User: A tryptophan lying between two cysteines marks this site on a glutaredoxin domain-containing protein. What does a nanobody need to bind there?

Target: MKKVTIYALSTCLWCKKSKKYFEGKKIPFEAVDYDKQDDARQEEMMEEMRGAGCTGSFPFIKIGGACVQGYDPAEFEKLLGEK

Starting nanobody: DVQLVESGGGLVQAGGSLRLSCAASGFDDDYDSYYWGRQAPGKGREWVSGIRGGSGRTAYASSVKGRFTISRDNAKNTLYLQMNNLKPEDTALYYCVKRTFTDDPDTYHVEVIEYWGQGTQVTVSS

Predicted starting complex, target first:
């Protein structure tokens, strides 16, 4: 079972659509709204995003250690199906 | 064009002080956030201190809290880092970064864009 993590902006349409995707598929995920965090937490999140090697964009989504740039249901399905 | 130019680095003995400046040009938006980072030879980049656009709230890495002070002069569009009680471990290339968010219509994401200065060297001798 793969862990799903979403860093989002609370007002971002594509972030909302991504959360809805995982909710609708009944896939557990952790979501953190970057824009609602204090400065220290925001920098930790940015450092993690840079360290993951994918683009700096919201939603920042990790599925089993692989990252996805933005709202991309096809890529979500692909990564969720890998062993 | 966005340009960030750092200055104020140099060689200083342990216990000393330096004040770094970062002059920003291009576009002048008080909503953008700025931070200072540093990178010592052979090490990864380290976030040092930031100042949030809009609110002006500041934050510091634990390694520099109480010794470093970030500030911004909006009239001069210049970011400062006052560094006191410097230690050899503070030796690094110090750079300023501007962070902005771009929400393009018809995209599937909001892009985080960072603009980086070339840096100014700080060397602290023991």
């Amino acid at each position: 079972m793969k862990k799903v993590t979403i860093y989002a902006l609370s007002t971002c349409l594509w972030c909302k659509k991504s959360k809805k995707y995982f909710e609708g598929k009944k896939i557990p995920f952790e979501a953190v709204d970057y824009d609602k965090q204090d400065d220290a937490r925001q920098e930790e999140m940015m450092e993690e995003m840079r360290g993951a090697g994918c683009t700096g964009s919201f939603p920042f989504i990790k599925i089993g250690g692989a990252c996805v740039q933005g709202y991309d249901p096809a890529e979500f399905e692909k990564l969720l199906g890998e062993k | 064009d966005v340009q960030l130019v750092e200055s104020g680095g140099g060689l200083v003995q342990a216990g000393g002080s330096l004040r770094l400046s970062c002059a920003a040009s291009g576009f002048d938006d008080d909503y953008d956030s700025y931070y200072w980072g540093r990178q010592a030879p052979g090490k990864g980049r380290e976030w040092v201190s930031g100042i949030r656009g809009g609110s002006g709230r500041t934050a510091y890495a634990s390694s520099v809290k109480g010794r470093f002070t970030i500030s911004r002069d909006n009239a001069k569009n210049t970011l400062y880092l006052q560094m006191n009680n410097l230690k050899p471990e503070d030796t690094a290339l110090y750079y300023c970064v501007k962070r902005t968010f771009t929400d393009d219509p018809d995209t599937y994401h909001v892009e985080v864009i960072e603009y980086w200065g070339q840096g100014t060297q700080v060397t602290v001798s023991s």

Expert: The structures and binding outcomes here are all predictions, with no experiments behind them. Numbering runs sequentially along each chain rather than by an antibody scheme. Each step is compared with the parent sequence, the best design so far.

User: Is T to L at position 107 a neutral change as far as binding goes?

Expert: Yes, it is predicted to be neutral. In CDR3, T107 makes a backbone hydrogen bond to target W14, while leucine has no lasting contact. Binder F101 also gains contact with target L9. The parent sequence stays.

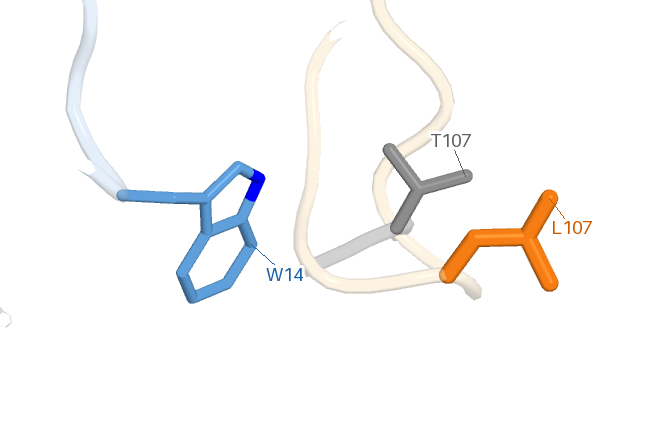
T to L at position 107, with the old side chain gray, the new one orange and target W14 blue. In every panel, a dashed line is a polar contact in that particular model; some don't hold up in repeat predictions, and the text doesn't count them.

User: Would E to T at position 111 be a gain or a loss for binding?

Expert: Neither one, as modelled. Either residue at this CDR3 position only grazes target G56 and S57, so the charge seems unimportant. E111 stays.

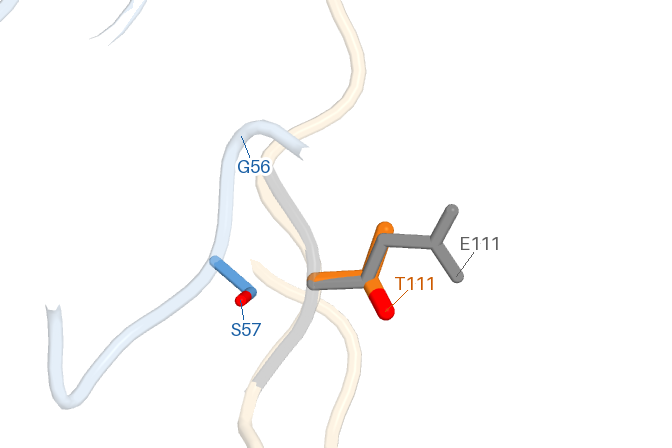
E to T at position 111, with target G56 and S57.

User: What do R to K at position 52, R to Q at 57, F to P at 101 and H to V at 109 do together?

Expert: They weaken predicted binding. In the parent's CDR2, R52 bonds with target D39 and Q42, and R57 brushes D39. In CDR3, F101 rests against target Y34 and F58, and H109 against target S57. The variant cannot be placed reliably, and no single change can be blamed.

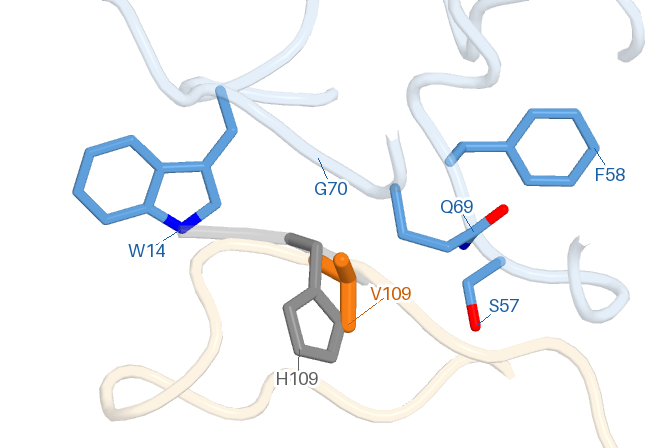
H to V at position 109, with target W14, S57 and Q69.

User: Is V to F at position 110 neutral?

Expert: No, it's predicted to be detrimental. V110 in CDR3 nestles against target L9 and C12 while its backbone pairs with that of target F58. The variant has no dependable pose; perhaps the ring is too bulky for that close approach.

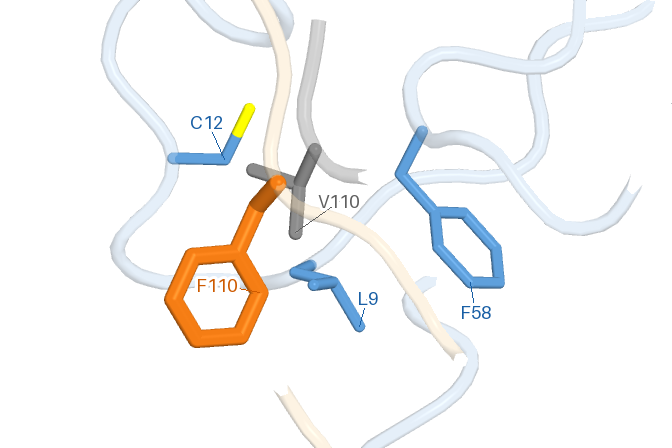
V to F at position 110, with target L9, C12 and F58.

User: Would R to V at position 52 be a gain or a loss?

Expert: A predicted loss. The variant's placement is uncertain, but valine can supply neither arginine's salt bridge to target D39 nor its hydrogen bond to Q42, which probably explains the result.

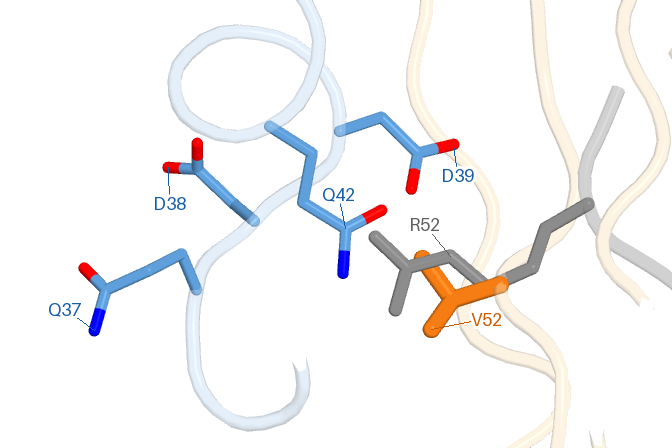
R to V at position 52, with target D39 and Q42.

User: What does R to N there do to binding?

Expert: It weakens modelled binding, again without a clear pose. Asparagine is polar but short and uncharged, suggesting that target D39 calls for reach, positive charge or both. R52 stays.

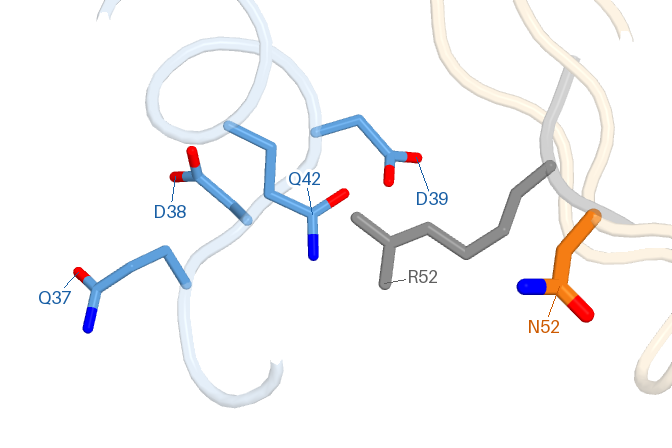
R to N at position 52, with target D39 and Q42.

User: Is S to K at position 33 neutral?

Expert: No, it's predicted to be beneficial. This CDR1 serine has no stable contact, whereas lysine forms salt bridges with target D39 and E43 and a hydrogen bond to Q42. Its long, positive side chain appears to suit that acidic helix. Binder Y31 also gains contacts with target T11 and D35, and binder F101 with target L9. K33 joins the parent sequence.

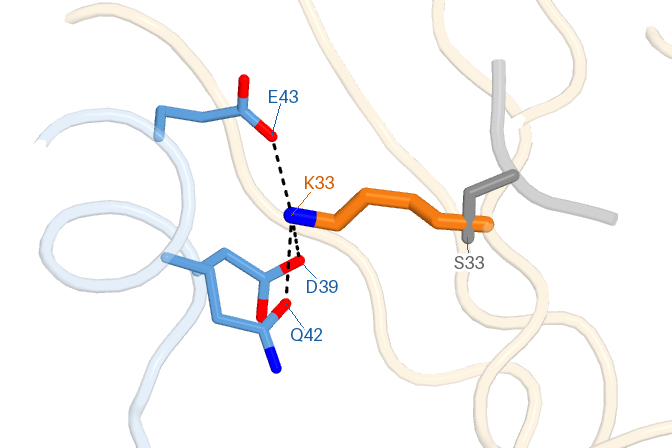
S to K at position 33, with target D39, Q42 and E43.

User: Would R to E at position 99 be a gain or a loss?

Expert: A large predicted loss. R99 in CDR3 hydrogen-bonds to target Y34, pairs with E43 and lies against M46, though near the target's positive R50. The variant has no reliable pose. Glutamate plausibly repels E43, outweighing any attraction to R50.

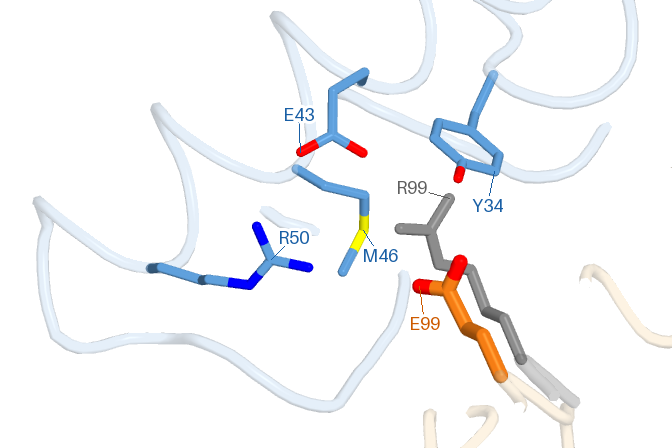
R to E at position 99, with target Y34, E43, M46 and R50.

User: What does R to K there do?

Expert: It greatly weakens predicted binding and leaves the pose unresolved. Lysine keeps the charge, so arginine's flat guanidinium group, able to bond with several partners, probably matters too.

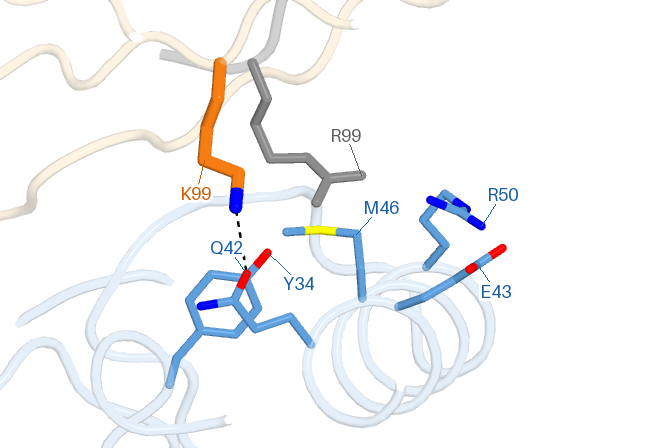
R to K at position 99, with target Y34, E43, M46 and R50.

User: Is H to Y at position 109 neutral?

Expert: Yes, neutral in the prediction. Tyrosine keeps histidine's contact with target S57 and also reaches Q69, without evident benefit. The parent sequence stays.

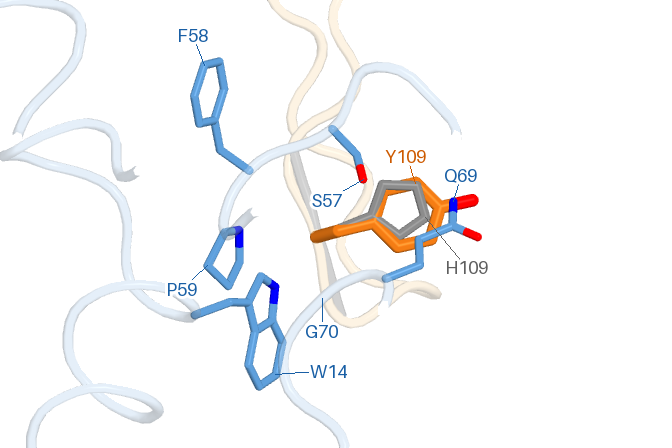
H to Y at position 109, with target S57 and Q69.

User: Would R to L at position 99 be a gain or a loss?

Expert: A computed loss, with no trustworthy pose. Leucine might suit target M46, but it cannot replace the polar bonds to Y34 and E43. The binder keeps R99.

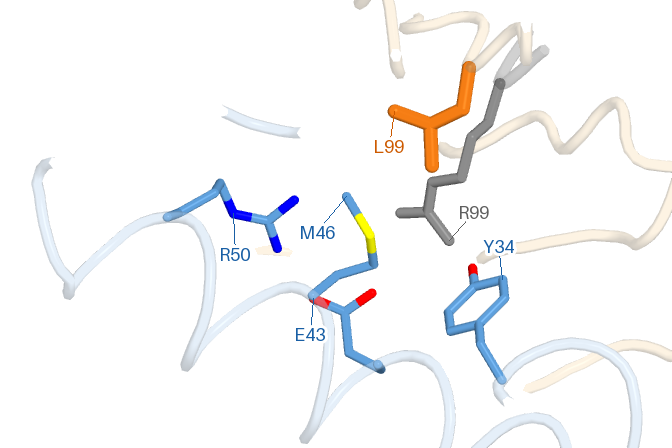
R to L at position 99, with target Y34, E43, M46 and R50.

User: What does V to I at position 110 do?

Expert: Nothing notable; predicted binding holds steady. Isoleucine keeps the contacts with target L9 and C12 and the backbone bond to F58, so one extra carbon seems tolerated. The parent sequence is unchanged.

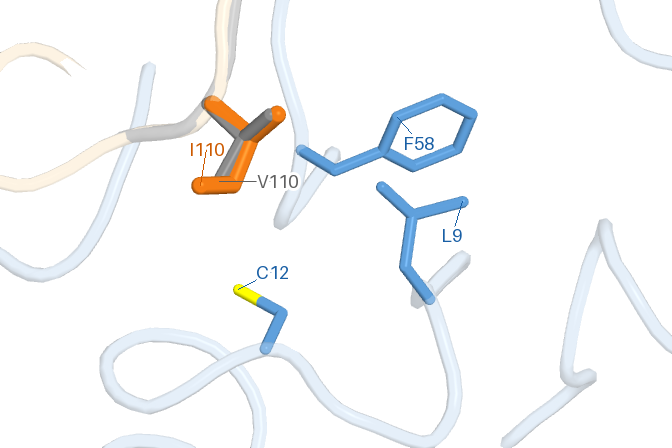
V to I at position 110, with target L9, C12 and F58.

User: Is it neutral to combine F to Y at position 101, D to A at 104, V to F at 110 and E to D at 114?

Expert: No, it's predicted to be strongly detrimental. In the parent's CDR3, F101 and V110 cover the hydrophobic patch around target L9, D104 skims target W14, and E114 forms a salt bridge with target R50. The variant's contacts are uncertain. F110 is unfavorable alone and likely contributes, but the other changes aren't isolated.

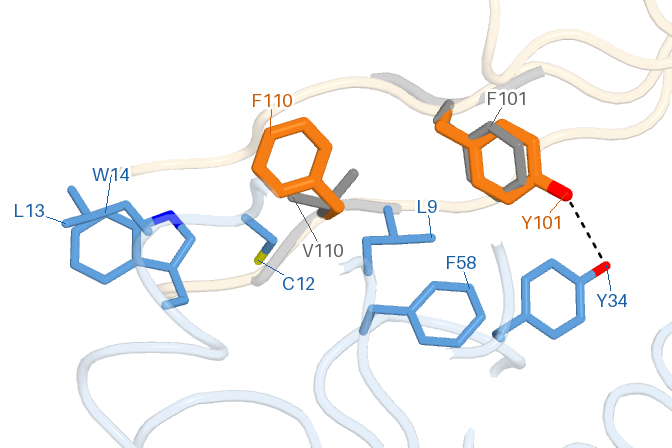
V to F at position 110 and F to Y at 101, with target L9, C12, Y34 and F58.

User: Would H to R at position 109 be a gain or a loss?

Expert: A predicted gain, so R109 enters the parent sequence. Arginine retains contact with target S57 and adds Q69. Tyrosine does the same without benefit, so these contacts don't explain the improvement.

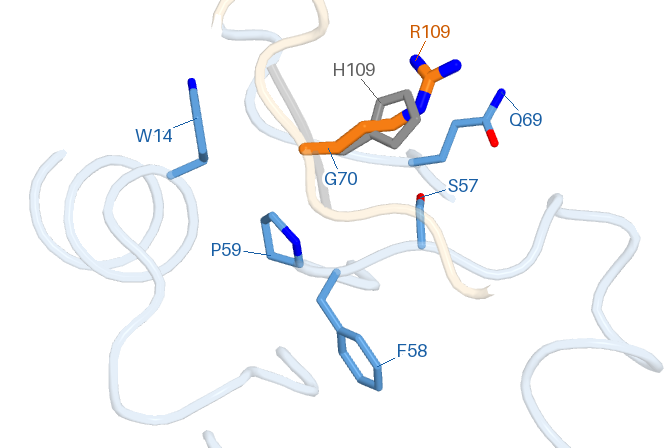
H to R at position 109, with target S57 and Q69.

User: What do R to I at position 57, R to Y at 99, D to Y at 104 and R to T at 109 do?

Expert: They greatly weaken modelled binding. Binder position 57 loses the salt bridge it makes to target D39 in this parent, and positions 99 and 33 lose theirs to target E43. Binder Y99 still touches target M46 and hydrogen-bonds to E43 and R50, while binder Y35 also engages E43. T109 loses target Q69, and Y104, like aspartate, hardly meets target W14. The lost charge pairs are a plausible cause, though this step cannot apportion blame. The parent sequence stays.

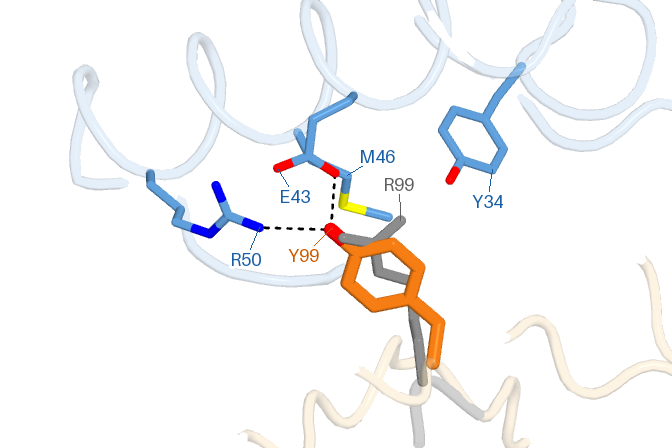
R to Y at position 99, with target Y34, E43, M46 and R50.

User: Is it neutral to combine G to A at position 53, P to Y at 105, V to I at 110 and E to T at 111?

Expert: No, it's predicted to be strongly beneficial, and all four are kept. In CDR3, Y105 lies against target W14, which proline only grazes. Binder I110 now reaches W14 too, and binder D103 hydrogen-bonds to it. Position 53 in CDR2 still makes no lasting contact, and 111 remains marginal. Enclosing the tryptophan may explain the gain. I110 and T111 are each neutral alone in earlier parents, but no step isolates Y105 or A53.

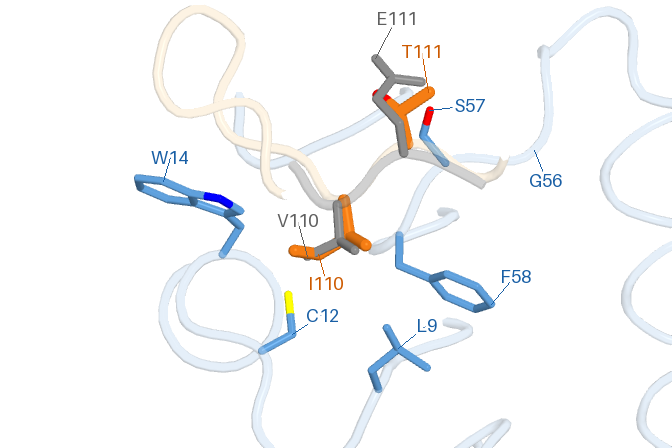
V to I at position 110 and E to T at 111, with target L9, C12, W14, G56, S57 and F58.

User: Which design is best overall, and what does this target want?

Expert: This one, predicted to bind far better than the start: DVQLVESGGGLVQAGGSLRLSCAASGFDDDYDKYYWGRQAPGKGREWVSGIRAGSGRTAYASSVKGRFTISRDNAKNTLYLQMNNLKPEDTALYYCVKRTFTDDYDTYRITVIEYWGQGTQVTVSS

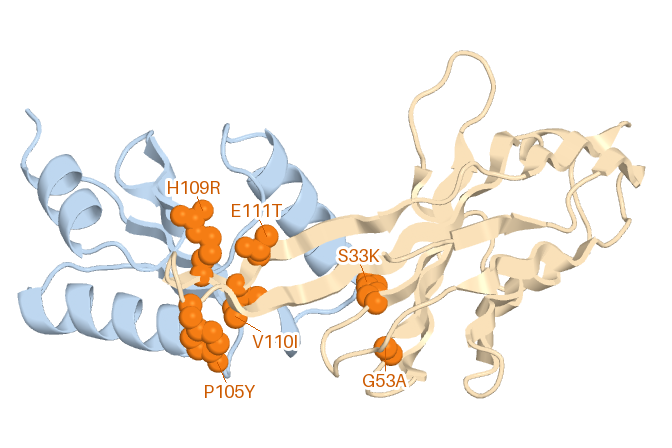
The final complex, with the target pale blue, the binder pale orange and side chains differing from the start as orange spheres.

The predictions favor long, positive side chains facing target D39 and E43: lysine at binder position 33 and arginine at 52, 57 and 99. They also favor arginine at 109, for unclear reasons, while binder E114 pairs with target R50.

On the hydrophobic surface, the favored design sets F101 against target L9, Y34 and F58, and the rings of Y105 and Y108 against target W14. Position 110 suits valine or isoleucine. Binder positions 108, 110 and 112 hold CDR3 through backbone bonds to target Y71, F58 and G56.

The predictions argue against phenylalanine at 110, short uncharged residues at 52, and replacing R99, even with lysine.